The site on the target, a bacterial ribonuclease P protein component, posed a mixed chemical problem. Arginines and a lysine lay among acidic side chains, exposed backbone and nonpolar residues, so an antibody Fv had to cover hydrophobic surface while accommodating charges of both signs.

Target sequence: MLAAQNRLSKKTDFDAVLRGRARFTSKALYMKARPNKREVSRIGIMISKKVAKSAVTRNRIRRIIREEIGERIGDTRRECDMVFVGLPGLEKLSATEIRETTAKLIKEARVLC

Starting Fv: VH: EVQLVQSGAEVKKPGASVKVSCKASGYTSTSDYSYWVRQAPGQGLEWIGEINLKKGKTNFNEKFKSRATLTVDTSTSTAYLELSSLRSEDTAVYYCARGSRFAYWGQGTLVTVSS VL: DIQMTQSPSSLSASVGDRVTITCKASQNIYWYFAWFQQKPGKAPKGLIYSGSLLQSGVPSRFSGSGSGTDFTLTISSLQPEDFATYYCQQSYSYPLTFGQGTKVEIK

This is the structural model for those sequences.
């Protein structure tokens, strides 16, 4: 499970990451990242009602993404803030596909090695 | 206070091998990597490679891949670079570094290769 | 390999001068960029990481800017302890590569 120190929580921090130019997209998921001054990476996950109306479904997707990131977060040498944003169609992916897409975004951005 | 202490200077003949040690002490670091960089006399910095301290995965500059070995002894907090088939152009100061931002550097180890 | 090209190769300056050093990457490296300072006989010391962020303990007269391919190190008011060689580095793609260095000397 992803530790509290690795969770992005403030709206201003989300906004700062989302203003960045670096965007990585795979299937119905994209990620933006920005360097931070901390000694740890932090993750935000945005799954709106436009992606899935059910809170149960949205929370399932968030949990899958957090678990995949949690497996890798201790290996970071490139501390940054990251925001993952769901797009319509994400709710139709299997748990395996969501994990694979998440891992692909991390690898392409080279944020967690 | 984090300190990286490297082994002492070495003089080698062409064809020999050298093994440089880098012992970390005073660490509270969350860094997963040990880096190796060299500098020939009067020249710039050249990245040799890196090793992940927890997983042992290495990445090398291709120039050195066939001759360089990186290892870690976690019980002594010591990283090692071994370079084989030495040539005179391998004469350099060899540095270790740690931290995701190359925050901590060893004092350097001079390796001289001469016949 | 990503080539890192510094300009100038050397410069002479006086205490109090504003000094600017540039570094150009041969391809987009986003923010995976750092500046190092090295004095004779010493190990390199990190100054700037992620393009513009100051390493701990580095004086505020040092600043970094840029992203993508063009990066700049600025020393706003040169001090006696700042006479050194400066190196840029990319960490976006293997192998990690350094610029050739910029020597800052006393005028």
């Amino acid at each position: 499970m992803l530790a509290a120190q690795n969770r992005l929580s403030k709206k201003t921090d989300f906004d700062a990451v989302l203003r960045g130019r670096a965007r990585f997209t795979s299937k119905a998921l994209y990620m933006k990242a920005r360097p931070n001054k901390r000694e740890v990476s932090r993750i935000g996950i945005m799954i709106s009602k436009k992606v899935a109306k059910s809170a149960v479904t949205r929370n399932r997707i968030r949990r899958i993404i957090r678990e995949e990131i949690g497996e890798r977060i201790g290996d970071t040498r490139r501390e940054c803030d990251m925001v993952f944003v769901g797009l319509p169609g994400l709710e139709k992916l299997s748990a395996t596909e969501i994990r694979e897409t998440t891992a692909k975004l991390i690898k392409e951005a080279r944020v967690l090695c | 206070e984090v300190q990286l202490v490297q082994s002492g200077a070495e003089v080698k003949k062409p064809g020999a091998s050298v093994k440089v040690s880098c012992k970390a002490s005073g660490y509270t670091s969350t860094s997963d990597y040990s880096y190796w960089v060299r500098q020939a006399p009067g020249q710039g910095l050249e990245w040799i490679g890196e090793i992940n301290l927890k997983k042992g995965k290495t990445n090398f500059n291709e120039k050195f891949k066939s001759r360089a070995t990186l290892t870690v002894d976690t019980s002594t907090s010591t990283a090692y670079l071994e370079l084989s088939s030495l040539r005179s152009e391998d004469t350099a100061v060899y540095y270790c570094a740690r931290g995701s931002r190359f925050a901590y550097w060893g004092q350097g180890t001079l390796v001289t290769v001469s016949s | 390999d990503i080539q890192m090209t510094q300009s100038p190769s050397s410069l002479s300056a006086s205490v109090g001068d504003r000094v600017t050093i540039t570094c150009k990457a041969s391809q987009n490296i986003y923010w995976y960029f750092a500046w190092f300072q090295q004095k004779p006989g010493k190990a390199p010391k990190g100054l700037i990481y992620s393009g513009s962020l100051l390493q701990s303990g580095v004086p505020s007269r040092f600043s970094g800017s840029g992203s993508g391919t063009d990066f700049t190190l600025t020393i706003s008011s040169l001090q006696p302890e700042d006479f050194a060689t400066y190196y840029c580095q990319q960490s976006y793609s293997y192998p990690l590569t350094f610029g050739q260095g910029t020597k800052v000397e006393i005028k």

All structures and binding outcomes here were computed from modelled complexes, not measured. Binder residues carry a VH or VL prefix, and unprefixed residues belong to the target. Numbering is sequential along each chain and follows no antibody scheme.

## Round 1: VL position 32

The VL Y32->R variant was predicted to bind about as well as the starting design, which stayed in place. In CDR-L1, the tyrosine had rested against R78 and hydrogen-bonded to the A109 backbone. Arginine lay against R78, V111 and L112, but brought its positive charge near R77 and R78. The wider contact may have offset the repulsion and the lost bond.

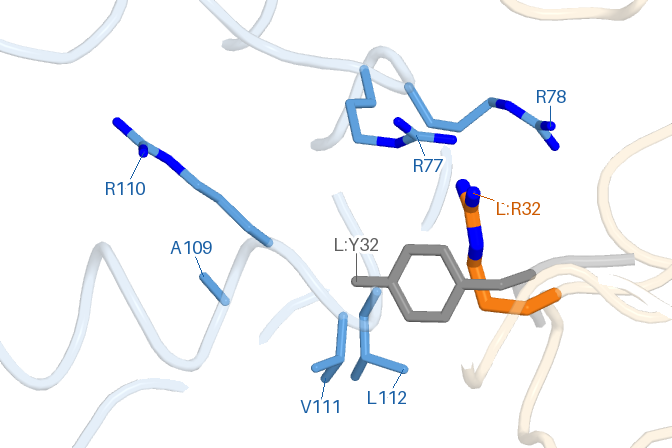
VL Y32->R near R77, R78 and A109 to L112, with the old side chain gray, the new one orange and target residues blue. Throughout, dashed lines are the polar contacts of just the one model drawn; a bond that most other predictions lack is treated as absent in the text.

## Round 2: VH position 50

For VH E50->Y, the computed verdict was a large destabilization of binding. This CDR-H2 glutamate had formed a salt bridge with R77, and the variant could not be placed reliably on the target. Lost charge pairing, added bulk or both were plausible causes.

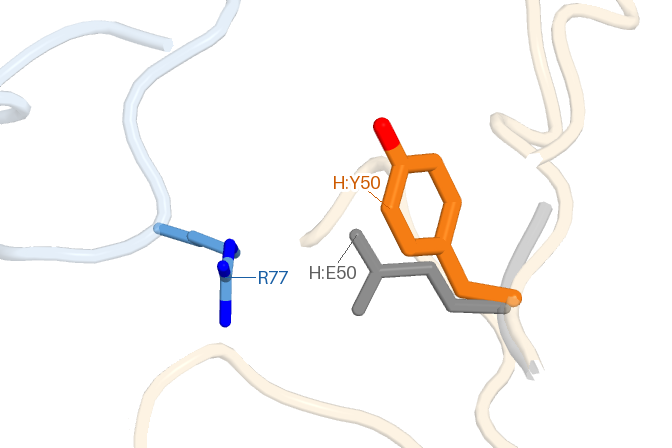
VH E50->Y beside R77, with the variant laid onto the earlier design's pose.

## Round 3: VL positions 31, 32 and 53

Together, VL W31->M, VL Y32->W and VL L53->S were likely to be very detrimental to binding relative to the starting design. VL W31 had covered A22, A33 and P35, VL Y32 had met R78 and A109, and VL L53 had touched K37. No dependable complex emerged, and no single substitution could be blamed.

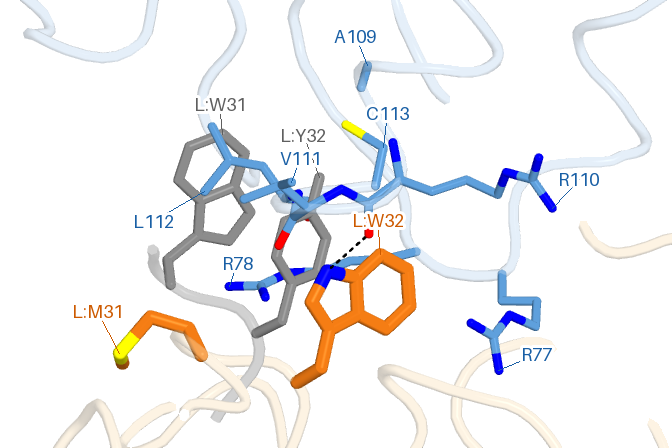
VL Y32->W and VL W31->M, shown with R77, R78 and A109 to C113.

## Round 4: VL position 53

As a variant of the starting design, VL L53->F was a stronger predicted binder and became the best design so far. The CDR-L2 leucine had reached only K37, whereas phenylalanine spanned P35, N36 and K37. Its broad ring probably covered this stretch more fully. VH R101 also gained a hydrogen bond to the N36 backbone.

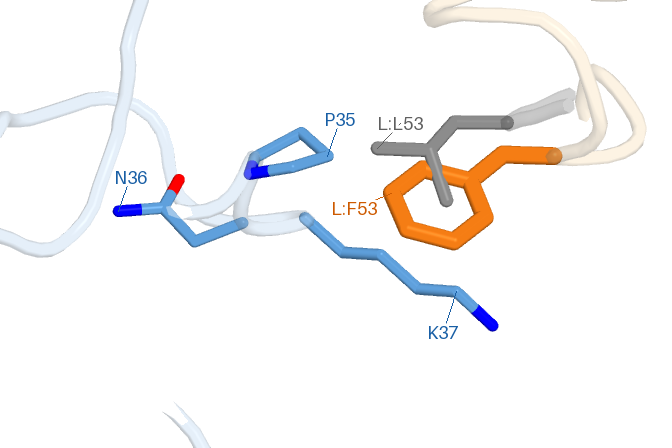
VL L53->F beside P35, N36 and K37.

## Round 5: VL position 50

VL S50->G seemed to hurt modelled binding and was dropped. The CDR-L2 serine had sat against P35, which glycine scarcely reached. Even this small side chain apparently supplied useful contact, and new hydrogen bonds from VL Y32 to the R110 and V111 backbones did not compensate.

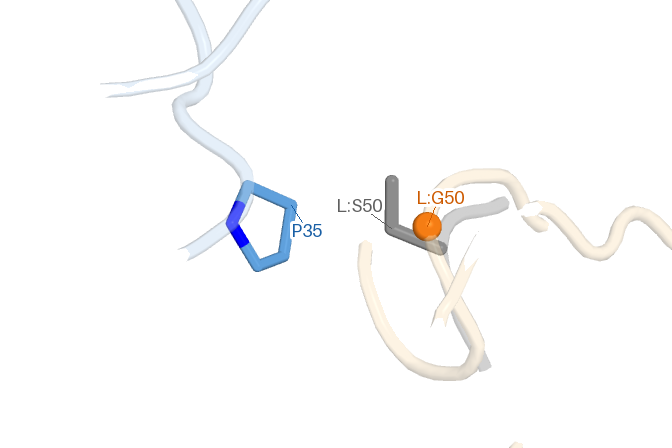
VL S50->G beside P35.

## Round 6: VL position 32

The VL Y32->V variant was predicted to bind better and was carried forward with VL F53. Valine kept the contact with R78 and added L112, which VL W31 now also reached. VH R101 lost its bond to N36, and VL Y30 lost contact with F24. Arginine had reached L112 too, so valine's advantage may have been doing so without a repelling charge.

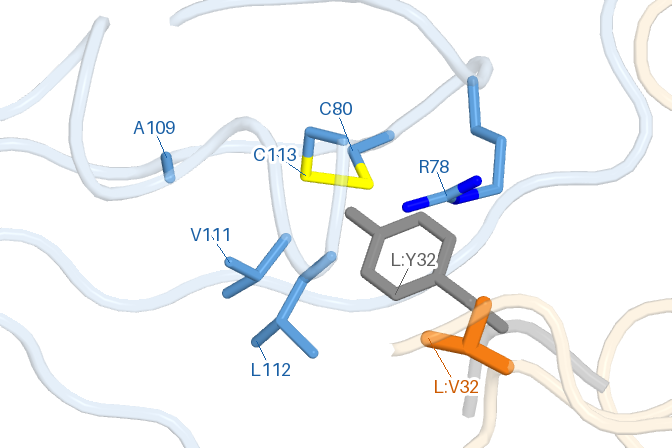
VL Y32->V among R78, C80, V111 and L112.

## Round 7: VH position 101, VL positions 30 and 53

The computed verdict on VH R101->K, VL Y30->N and VL F53->Q was that they severely destabilized binding. VH R101 had engaged R38 and E79, VL Y30 had covered A22 and L112, and VL F53 had spanned P35 to K37. Exchanging two rings for polar amides plausibly cost nonpolar contact, but the variant's placement was too uncertain to tell.

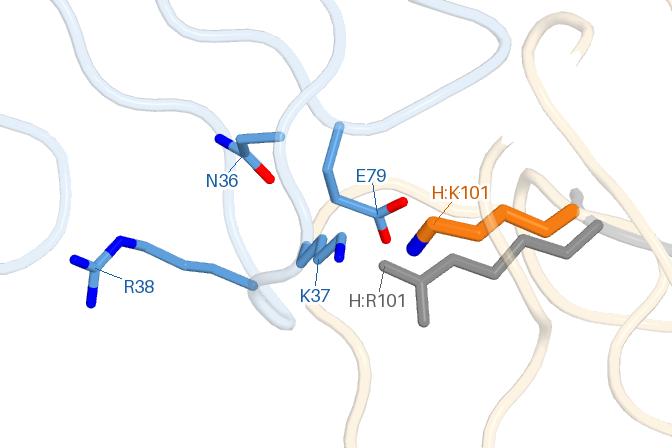
VH R101->K with N36, K37, R38 and E79.

## Round 8: VH position 33

VH Y33->H was likely neutral for binding relative to the best design so far, and was not kept. The CDR-H1 tyrosine had leaned on R77, while histidine only grazed it, suggesting that this contact contributed little at that stage.

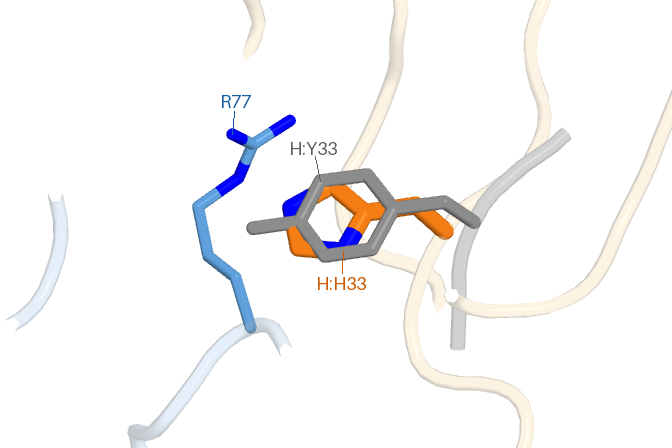
VH Y33->H beside R77.

## Round 9: VH position 101

With VH R101->K alone, the design was an equally effective predicted binder, and arginine stayed. In CDR-H3, it had hydrogen-bonded to the R38 backbone and formed a salt bridge with E79. Lysine merely brushed R38, E39 and E79, so the contacts did not explain the tolerance. The result pointed toward the VL substitutions, or the combination, as the problem in round 7.

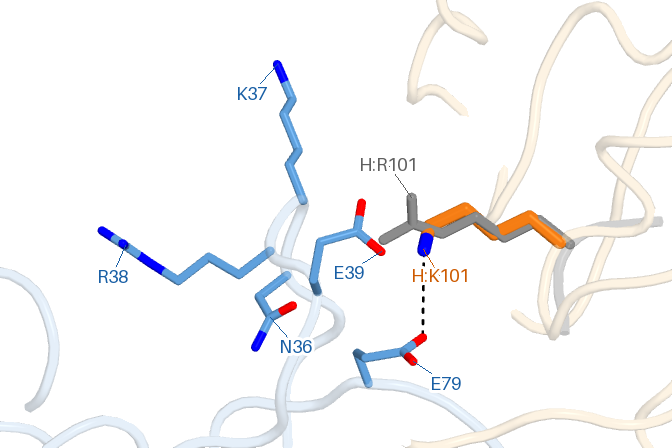
VH R101->K with N36 to E39 and E79.

## Round 10: VH positions 31 and 52, VL position 33

VH S31->N, VH N52->Y and VL F33->L seemed to help modelled binding, and all three entered the best design so far. None of the old residues had steadily contacted the target. Now VH Y52 in CDR-H2 hydrogen-bonded to D75, VH N31 skimmed G74, and VL L33 remained out of steady contact. VH K54 gained a salt bridge with D75, and VL S91 a hydrogen bond to R78. Fuller engagement of D75 was a plausible explanation, though no substitution was tested alone.

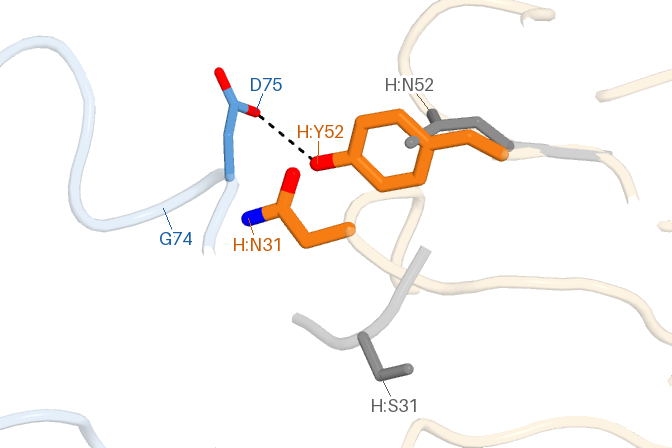
VH S31->N and VH N52->Y near G74 and D75, with the old binder laid onto the new pose.

## Round 11: VH positions 35 and 52, VL position 30

The variant with VH Y35->F, VH Y52->K and VL Y30->A was predicted to bind worse and was set aside. VH K52 bonded to the G74 and T76 backbones instead of D75, and the VH K54 salt bridge disappeared. VH F35 lost a marginal contact with R77. VL A30 left A22, as did VL W31, and hardly reached L112. Losses on either chain could have mattered.

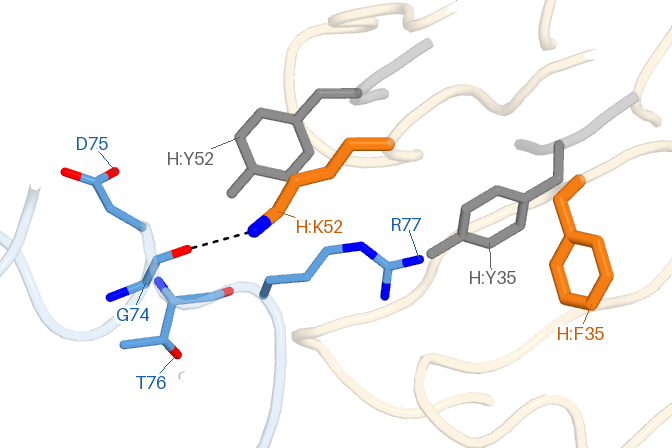
VH Y52->K and VH Y35->F with G74 to R77.

## Round 12: VH position 100

For VH S100->K, the computed verdict on binding was neutral, so serine remained. This CDR-H3 residue had only skirted R77, R78 and E79. Lysine lay along R77, bonded to the T76 backbone and paired with E79. The cost of desolvating and ordering a flexible, charged side chain may have cancelled those gains.

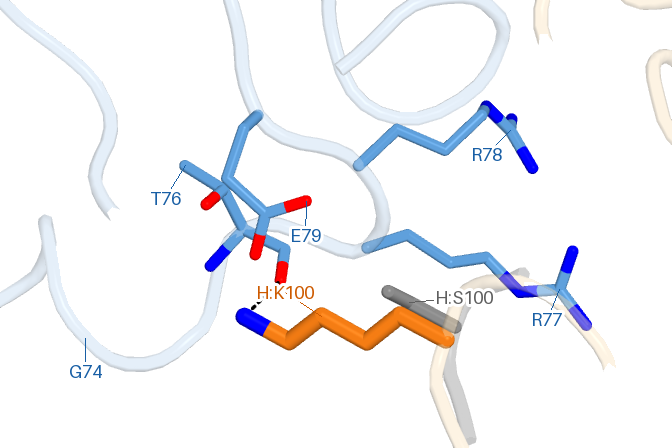
VH S100->K with G74 and T76 to E79.

## Round 13: VL position 92

Relative to the best design so far, VL Y92->D was likely to be highly detrimental to binding. The CDR-L3 tyrosine had covered V111 and L112, whereas aspartate made only glancing contact with R77, R110 and V111. VH Y33 also lost a hydrogen bond to R110. Despite the nearby arginines, this position appeared to need nonpolar surface more than negative charge.

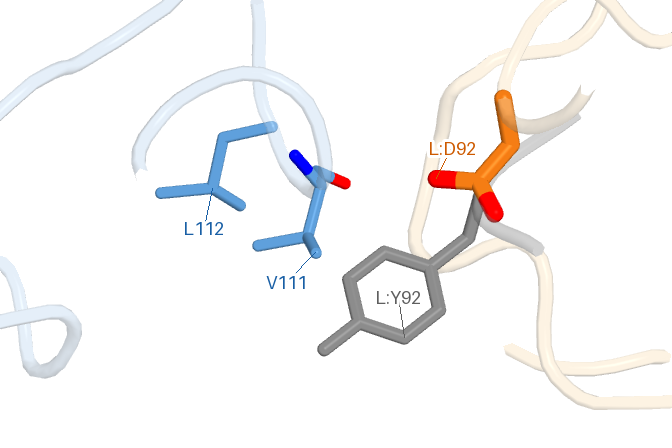
VL Y92->D beside V111 and L112.

## Round 14: VH positions 33 and 50, VL position 31

Carrying VH Y33->K, VH E50->I and VL W31->Y, the design was a far weaker predicted binder and was discarded. VH I50 lost the R77 salt bridge, while VH K33 stayed against R77 and traded a hydrogen bond to R110 for one to the R77 backbone. VL Y31 bonded to the L112 backbone but gave up A22 and A33. VH Y52 and VH K54 also lost their bonds to D75. The missing glutamate echoed round 2, although its share could not be isolated.

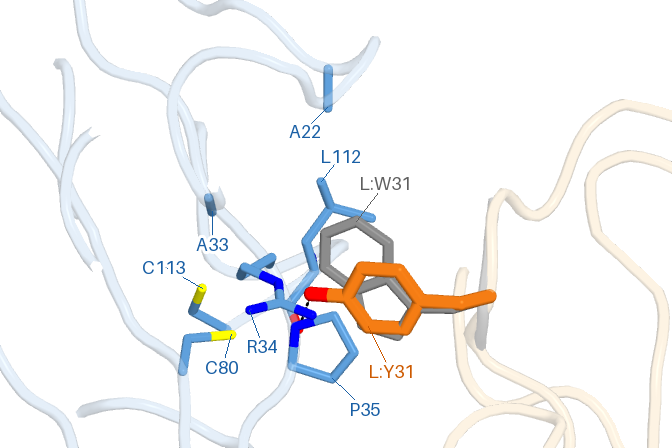
VL W31->Y with A22, A33 to P35 and L112.

## Round 15: VH position 31, VL positions 30 and 92

VH N31->L, VL Y30->K and VL Y92->V seemed to hurt modelled binding badly. VH L31 replaced a faint touch on G74 with contacts to G74, T76, R78 and E79. However, VL K30 kept L112 but lost A22, VL V92 left L112 and only grazed V111, and VL Y94 no longer rested on R77. The light-chain losses probably outweighed any gain, consistent with round 13.

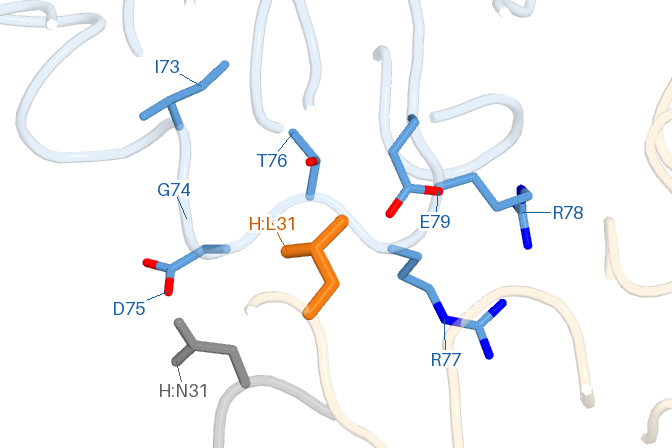
VH N31->L with I73 to E79.

## What this target wants

The best design overall came from round 10 and was predicted to bind far better than the start, with a confidently modelled interface. It carried VH S31->N, VH N52->Y, VL Y32->V, VL F33->L and VL L53->F.

Final Fv: VH: EVQLVQSGAEVKKPGASVKVSCKASGYTSTNDYSYWVRQAPGQGLEWIGEIYLKKGKTNFNEKFKSRATLTVDTSTSTAYLELSSLRSEDTAVYYCARGSRFAYWGQGTLVTVSS VL: DIQMTQSPSSLSASVGDRVTITCKASQNIYWVLAWFQQKPGKAPKGLIYSGSFLQSGVPSRFSGSGSGTDFTLTISSLQPEDFATYYCQQSYSYPLTFGQGTKVEIK

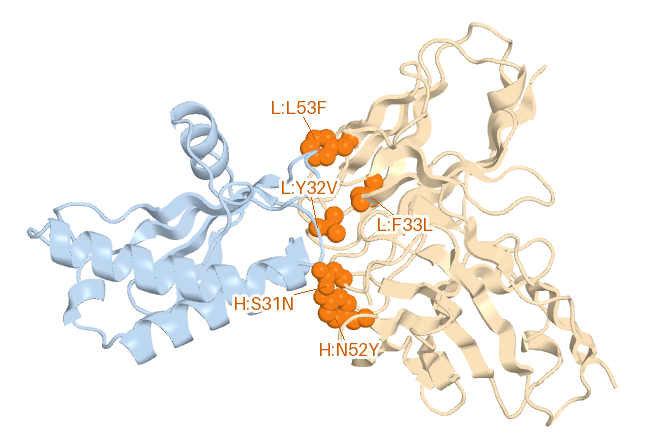
The whole final complex, with the target pale blue, the binder pale orange and side chains that differ from the start as orange spheres.

On VH, the predictions favored charged and polar partners for the D75 to E79 stretch, most clearly VH E50 opposite R77. The best design also met D75 with VH Y52, VH K54 and VH K55, though their separate contributions were untested. VH H33, VH K100 and VH K101 were each tolerated without benefit.

On VL, the predictions favored close, mostly nonpolar coverage: aromatic VL F53 over P35 to K37, compact VL V32 against R78 and L112, aromatic VL Y92 on V111 and L112, and serine rather than glycine at VL position 50. The rings of VL Y30 and VL W31 looked worth keeping, but were only replaced in combinations. The clearest changes to avoid were replacing the acidic partner of R77 and trading the VL Y92 ring for a small, charged side chain.